The target was a nuclease from Leptolyngbyaceae, or possibly one domain of it.

Target sequence: MTQDSSDLITQLKAACDNLLWITESEHPFEAFCWQDQTASDLTDEQLLELTHHSIDTIVKTVDLDSFFEFVTQSQDWYSDEEIETMKKYQQLVATLKQHLTHLKVYRLGEIQLDIYIIGQTPNSHLAGITTKAVET

Starting nanobody, numbered sequentially along the chain: QVQLQESGGGLVQAGGSLRLSCAVSGIPVRYARIYWYRQAPGKQRELVAIITDDGDTTYADSAKGRFTISRDNTKNTVYLQMDNLKPEDTAVYYCNAKGPFFSYWGQGTQVTVSS

This is the structural model for those sequences.
Amino acid sequence: MTQDSSDLITQLKAACDNLLWITESEHPFEAFCWQDQTASDLTDEQLLELTHHSIDTIVKTVDLDSFFEFVTQSQDWYSDEEIETMKKYQQLVATLKQHLTHLKVYRLGEIQLDIYIIGQTPNSHLAGITTKAVET
Amino acid sequence: QVQLQESGGGLVQAGGSLRLSCAVSGIPVRYARIYWYRQAPGKQRELVAIITDDGDTTYADSAKGRFTISRDNTKNTVYLQMDNLKPEDTAVYYCNAKGPFFSYWGQGTQVTVSS
Repeated sequence: MTQDSSDLITQLKAACDNLLWITESEHPFEAFCWQDQTASDLTDEQLLELTHHSIDTIVKTVDLDSFFEFVTQSQDWYSDEEIETMKKYQQLVATLKQHLTHLKVYRLGEIQLDIYIIGQTPNSHLAGITTKAVET
Repeated sequence: QVQLQESGGGLVQAGGSLRLSCAVSGIPVRYARIYWYRQAPGKQRELVAIITDDGDTTYADSAKGRFTISRDNTKNTVYLQMDNLKPEDTAVYYCNAKGPFFSYWGQGTQVTVSS
């Protein structure tokens, strides 16, 4: 792991610290950097191999801003704690965009989902954050 | 602060009915997904029913045809109507409300079904 990759992982971990992705499950985010991968056109097959999923796993993509829309907009009933957490999500999105390009959200599976938010580092490695969801 | 309070549990004979209530404060129930779970002694907590913000409902196989989840937005309360109760329905029943950032749990209400 290079010094730049270690610094990136540290910043991503800090940006998503204490955040939970709330679906039927409630799962934290984890940071990753895949240093053995050239950031050429990532195919679904390569993604499934990297994430240890079967080739038959359904892969869908979502735009980054659309994925985070629900957690980055305020609502009237929010207390101070909800507003604080919304701001953490806004900062997480800003941090991702600051450090990574070509950001895309990958949803792996159907009901039990692994979610990978993947972009390219300046050194052309694949990096980002991952979480899990259950959507019945 | 979001708070959930279950009520309506108790002792009932097999074949009987109960209506559980989950009174919610701090979040309008029409903006939340509300879940009923149950947990029998020595068993893992299991899903019973879901009502979404759109009003769609989903039931576990063990509950289909016997249980009905519903919502009263003016009372900010979710209900679980349980009919044709069986001894295997004996458990502590919990409601759970999921907002955008946090999940909130009630304290549970005991349901005991005697044979």

All structures were computed, as was every verdict on whether an edit strengthened, weakened or maintained binding; nothing was measured.

Round 1 put serine in place of the binder's Gly26 and aspartate in place of both Tyr31 (CDR1) and Tyr104 (CDR3). The combination was computed to be strongly unfavorable, with no reliable binding pose. Tyr31 had rested against the target's Trp77, which Gly26 only grazed, and Tyr104 had hydrogen-bonded to the target's Glu82. Losing an aromatic contact and bringing a carboxylate toward a glutamate were both plausible costs.

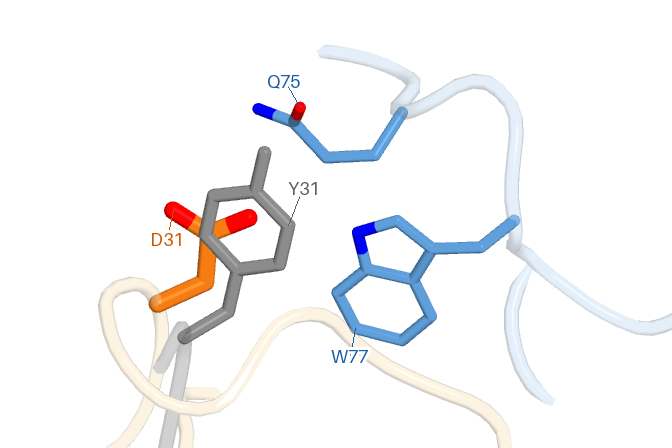
Aspartate in place of Tyr31 with target Gln75 and Trp77, showing the old side chain in gray, the new one in orange and the target in blue. Here and below, any dashes link polar atoms that lie close in one sampled model; a bond that most other predictions lack is treated as absent in the text.

Round 2 tried valine in place of Arg33 in CDR1 and aspartate in place of Gly99 in CDR3. The modelled interface held about level, and the starting sequence remained the working design. Neither residue at 33 made steady contact. Gly99 had only brushed the target's Ile22, whereas the aspartate lay against target Trp77 and close to Glu82. The extra packing may have been offset by repulsion between like charges.

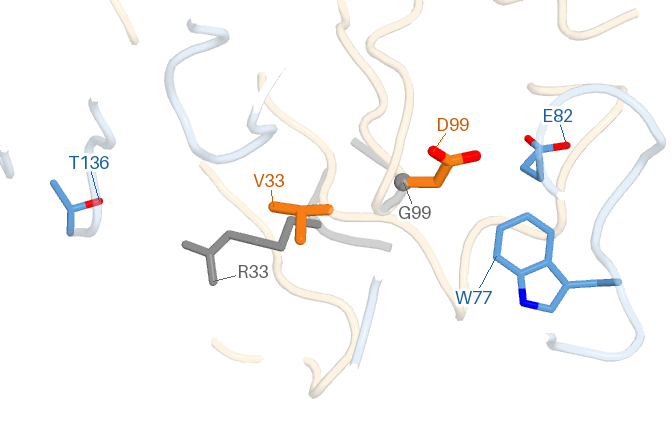
Aspartate in place of Gly99 and valine in place of Arg33, with target Trp77, Glu82 and Thr136.

In round 3, CDR3 received serine in place of Phe101 and tyrosine in place of Ser103. The variant ranked far worse and adopted a different pose. Phe101 had occupied a largely hydrophobic patch formed by the target's Val71, Tyr78, Glu82, Thr85, Met86 and Tyr89, but serine offered only hydrogen bonds to Glu82. Tyr103 lay along the target loop from Ile22 to Glu24, giving up the hydrogen bond from Ser103 to target Glu26. Either loss could have unseated the binder.

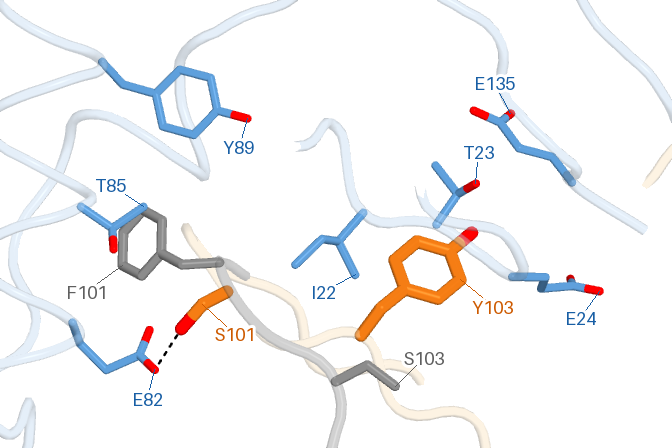
Serine in place of Phe101 and tyrosine in place of Ser103, with target Ile22 to Glu24, Glu82, Thr85 and Tyr89.

Round 4 combined glycine in place of Pro28, methionine in place of Phe102 and glutamine in place of Tyr104. These edits were expected to hurt badly, and no dependable pose emerged. The original binder residues had touched the target at Trp77 (Pro28), Glu81 and Glu82 (Phe102), and Glu82 (Tyr104). Exchanging rings for more flexible residues may have loosened both loops, though no single edit could be blamed.

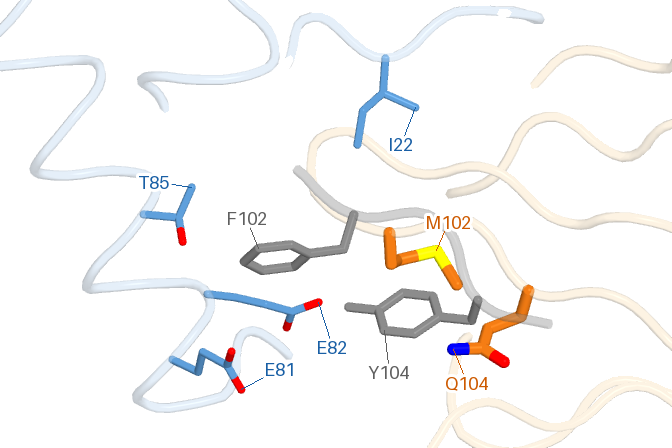
Methionine in place of Phe102 and glutamine in place of Tyr104, with target Ile22, Glu81, Glu82 and Thr85.

Round 5 made one edit, valine in place of Phe101. The modelled interface improved, and this became the working design. Valine still met the target's Val71, Tyr78, Glu82 and Thr85 but did not reach Met86 or Tyr89. Its neighbors adjusted: binder Pro100 traded target Trp77 for Val71, Phe102 picked up Trp77, and Lys98 hydrogen-bonded to the backbone of target Thr23. A compact hydrophobic side chain apparently let CDR3 settle better, even though it touched less of the patch.

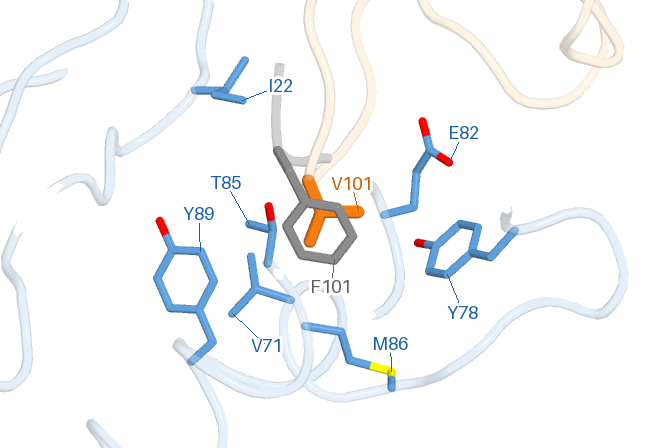
Valine in place of Phe101, with target Val71, Tyr78, Glu82, Thr85, Met86 and Tyr89.

Round 6 put phenylalanine back in place of Val101, along with tyrosine in place of Phe102. The pair ranked worse. Phe101 regained the target's Met86 and Tyr89, while Tyr102 left target Trp77 and Glu82 to lean on Glu81 and hydrogen-bond to Thr85. Undoing the valine could have accounted for the decline, so the tyrosine's own effect stayed uncertain.

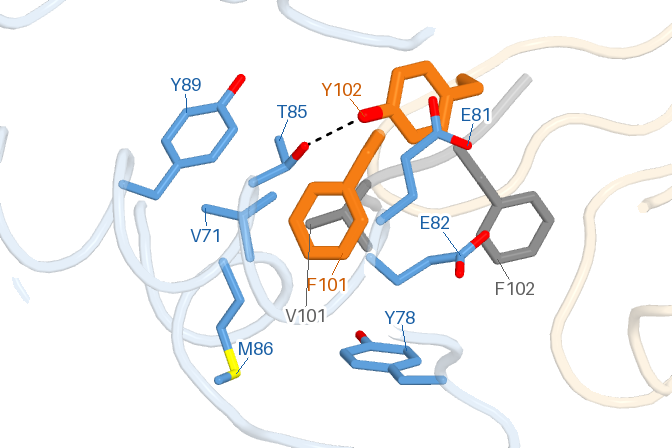
Phenylalanine in place of Val101 and tyrosine in place of Phe102, with target Val71, Tyr78, Glu81, Glu82, Thr85, Met86 and Tyr89.

Round 7 introduced threonine in place of Asp53 in CDR2 and arginine in place of Phe102. The result was computed to be favorable, and both edits were carried forward. Position 53 had no steady contact before or after. Whereas Phe102 had lain on the target's Trp77 and Glu82, arginine ran alongside Glu81 and hydrogen-bonded to Thr85, both on a target helix. Binder Arg33 also gained a salt bridge, and Tyr35 a hydrogen bond, to target Glu24. Both edits made the binder more positive, which probably suited this acidic surface, but their shares were not separated.

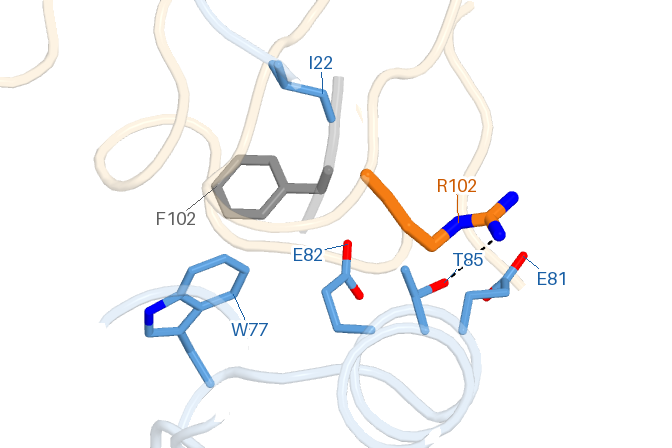
Arginine in place of Phe102, with target Ile22, Trp77, Glu81, Glu82 and Thr85.

Round 8 tested methionine in place of Ile34 in CDR1 and arginine in place of Tyr104. The ranking was essentially unchanged, and neither edit was kept. Position 34 stayed out of the interface. Arg104 formed salt bridges with the target's Glu81 and Glu82, replacing the tyrosine's packing and hydrogen bond at Glu82. This may have been an even trade, since exposed charges give up favorable contact with water when they pair.

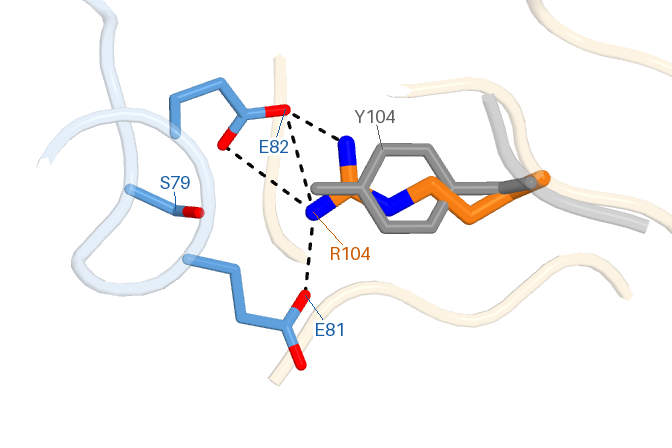
Arginine in place of Tyr104, with target Ser79, Glu81 and Glu82.

Round 9 brought leucine in place of Ala32, serine in place of Gly99 and, again, arginine in place of Tyr104. The variant ranked better, and all three edits entered the working design. Leu32, like the alanine, made no steady contact, and Arg104 again bridged the target's Glu81 and Glu82. Where glycine had contributed little, Ser99 nestled against target Trp77 and Glu82 and hydrogen-bonded to the latter. Binder Ile27 also reached target Ser79, although Lys98 lost its salt bridge to target Glu26. Given round 8, the serine was a plausible source of the gain, but this round did not isolate it.

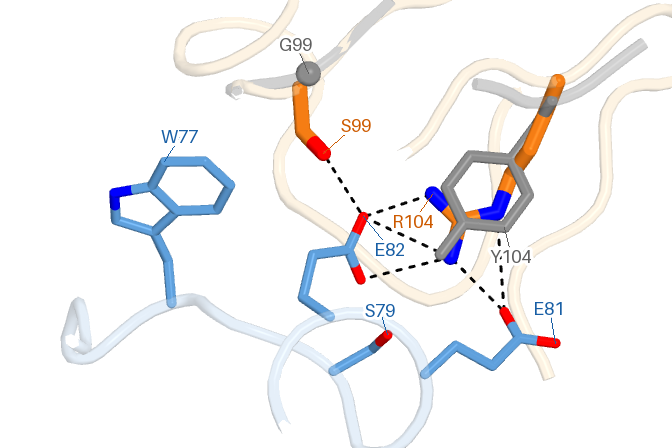
Arginine in place of Tyr104 and serine in place of Gly99, with target Trp77, Ser79, Glu81 and Glu82.

Round 10 placed leucine in place of Ser99. The modelled interface deteriorated sharply, leaving no trustworthy pose. Leucine could not supply the serine's hydrogen bond to target Glu82, and it was probably too bulky for the space beside target Trp77.

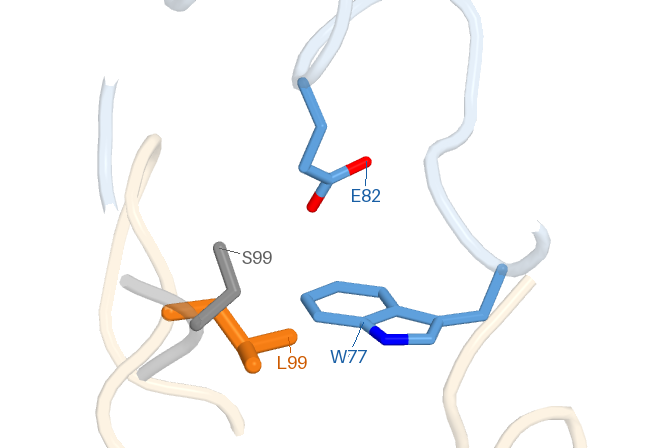
Leucine in place of Ser99, with target Trp77 and Glu82.

Round 11 paired lysine in place of Tyr31 with phenylalanine in place of Arg102. The edits were computed to be highly unfavorable. Lys31 made only glancing contact with the target's Trp77, on which the tyrosine had rested. Phe102 turned toward that tryptophan, leaving target Glu81 and Thr85, and binder Ser99 lost its hold on target Glu82. Added positive charge in CDR1 evidently did not make up for these losses.

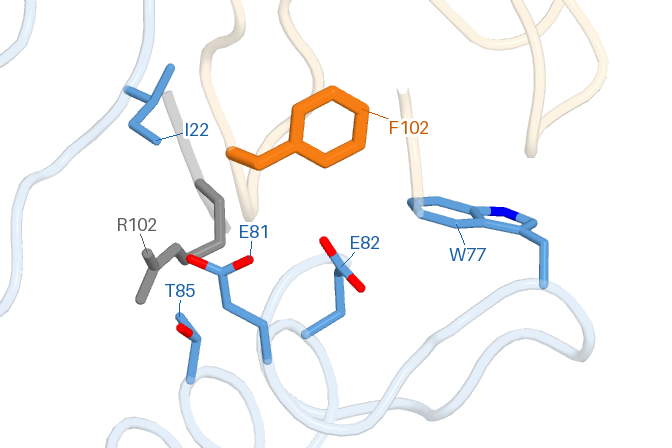
Phenylalanine in place of Arg102, with target Ile22, Trp77, Glu81, Glu82 and Thr85.

Round 12 used glycine in place of Ser99 and glutamate in place of Arg102. This variant ranked much worse and could not be placed reliably on the target. Glycine removed the hydroxyl that had bonded to target Glu82, while glutamate reversed the charge beside Glu81 and Glu82. Earlier designs had bound in the model with Gly99, which made repulsion the likelier reason for losing the pose.

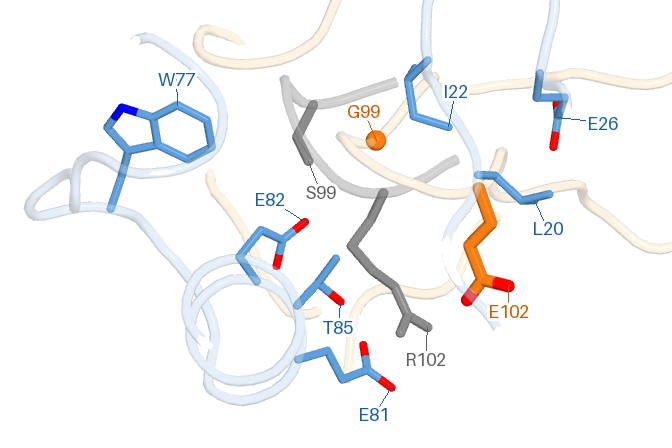
Glutamate in place of Arg102 and glycine in place of Ser99, laid onto the earlier pose, with target Ile22, Trp77, Glu81, Glu82 and Thr85.

Round 13 joined phenylalanine in place of Ile50 in CDR2 with glutamate in place of Pro100 and valine in place of Arg102. The set was expected to hurt considerably. Phe50 made fuller contact with the target's Glu24 than isoleucine had. However, Glu100 left target Trp77 for Phe70 and Val71, a hydrophobic setting poorly suited to a charge. Val102 retained only Glu82 of the arginine's target partners, and the hydrogen bond from binder Ser99 disappeared.

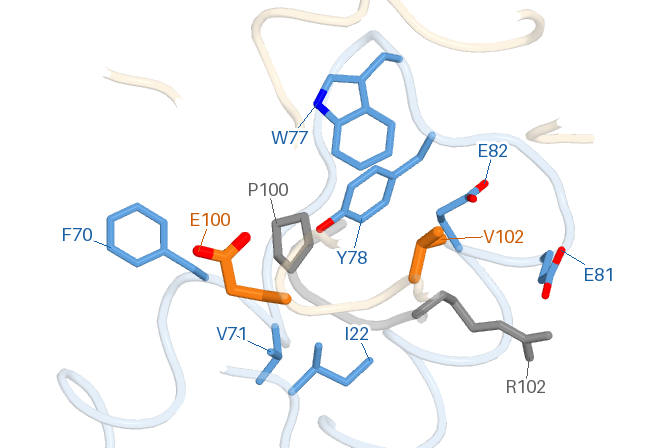
Glutamate in place of Pro100 and valine in place of Arg102, with target Phe70, Val71, Trp77, Glu81 and Glu82.

Round 14 set threonine in place of both Ser99 and Val101, and leucine in place of Arg102. The modelled interface deteriorated severely, with no credible pose. Threonine added a branch at 99, next to target Trp77, and a polar group at 101, where valine had met target Val71 and Tyr89. Leucine removed the positive charge near the target's glutamates. Any of these could have contributed.

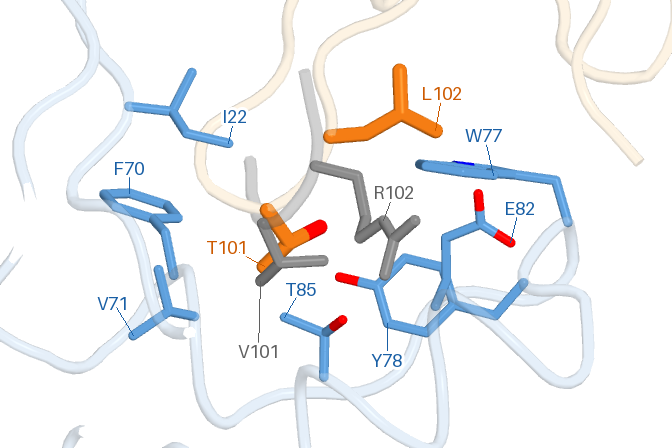
Threonine in place of Val101 and leucine in place of Arg102, with target Phe70, Val71, Trp77, Tyr78, Glu82 and Thr85.

Round 15 examined glutamate in place of Ser103 and isoleucine in place of Arg104. The pair ranked far worse, and its pose was unresolved. Ser103 had hydrogen-bonded to target Glu26, which a glutamate would be likely to repel. Isoleucine could offer target Glu81 and Glu82 neither the arginine's salt bridges nor the earlier tyrosine's hydrogen bond.

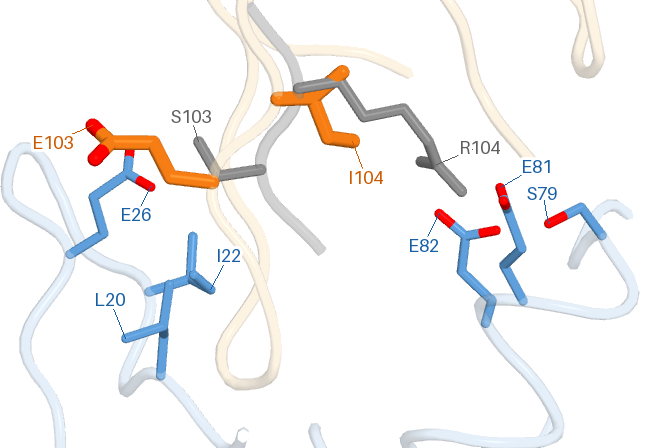
Isoleucine in place of Arg104 and glutamate in place of Ser103, laid onto the earlier pose, with target Ile22, Glu26, Glu81 and Glu82.

Round 16 tried aspartate in place of Ser99 on its own. The edit was computed to be very unfavorable. Asp99 lost the serine's contacts with target Trp77 and Glu82 and merely skimmed Ile22. Binder Pro100 slid from target Trp77 to Phe70, and Val101 lost target Tyr89. Aspartate had been tolerated in round 2, but there it replaced a glycine with little to lose; here it displaced a hydrogen-bond donor, which probably explained the difference.

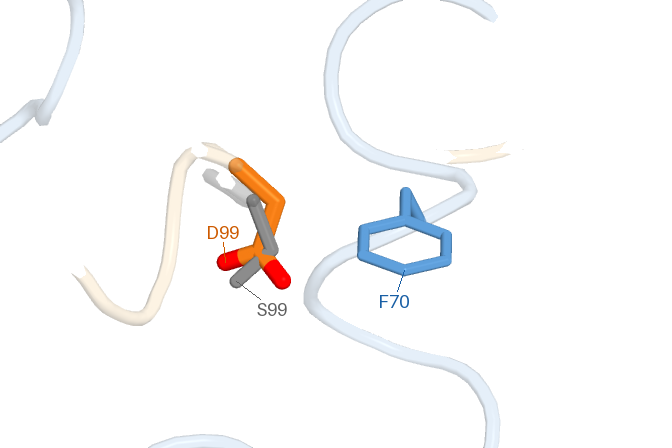
Aspartate in place of Ser99, with the old binder laid onto the new pose and target Phe70 drawn.

Round 17 put proline in place of Ile50, leucine in place of Pro100 and glutamate in place of Arg102. The variant ranked much worse, and its pose shifted. Pro50 lost the isoleucine's faint contact with target Glu24. Leu100 left target Trp77 for the patch around Val71, Tyr78 and Met86, while Glu102 abandoned Glu81, Glu82 and Thr85 and hardly reached Ile22 and Glu26. The loop may have slipped to move its new negative charge away from the acidic helix.

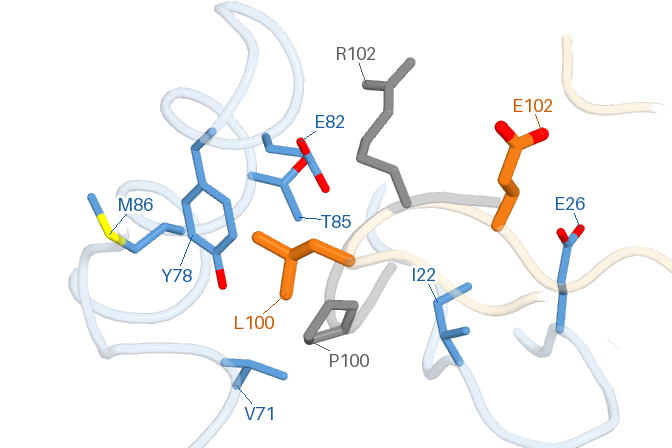
Leucine in place of Pro100 and glutamate in place of Arg102, with target Ile22, Glu26, Val71, Tyr78, Glu82, Thr85 and Met86.

The best design overall came from round 9. It carried Leu32, Thr53, Ser99, Val101, Arg102 and Arg104, ranked far better than the start, and had a confidently predicted interface.

Final sequence: QVQLQESGGGLVQAGGSLRLSCAVSGIPVRYLRIYWYRQAPGKQRELVAIITTDGDTTYADSAKGRFTISRDNTKNTVYLQMDNLKPEDTAVYYCNAKSPVRSRWGQGTQVTVSS

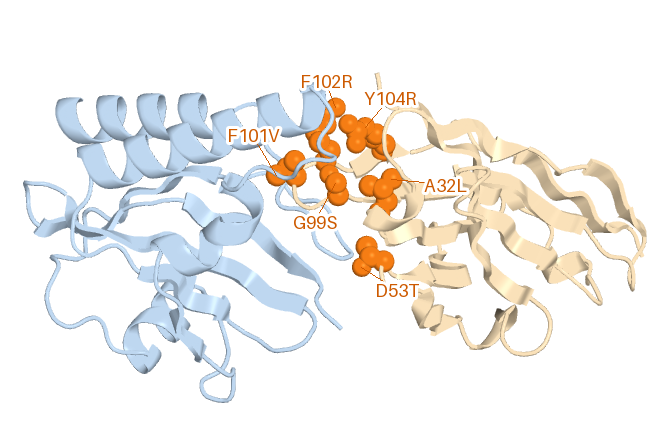
The final complex, with the target pale blue, the binder pale orange and side chains that differ from the start as orange spheres.

The predictions favored a binder whose CDR3 carried the interface, combining close packing with polar or positive partners for the target's glutamates. They preferred a small hydrogen-bond donor at binder position 99, between target Trp77 and Glu82, and a compact hydrophobic residue at 101, facing Val71, Thr85 and Tyr89. Arginine suited 102 and 104 beside target Glu81 and Glu82, although tyrosine did about as well at 104 in the closest comparison. The best design also kept Ile27, Tyr31 and Pro100 against target Trp77, Tyr35 and Lys98 at the Ile22 to Glu24 loop, and Ser103 and framework Trp105 hydrogen-bonded to Glu26.

The models argued against leucine or aspartate in place of Ser99. With less certainty, because those edits came in combinations, they also disfavored acidic residues at 100 and 102 to 104, polar residues at 101, and giving up Tyr31, Pro100 or Arg102.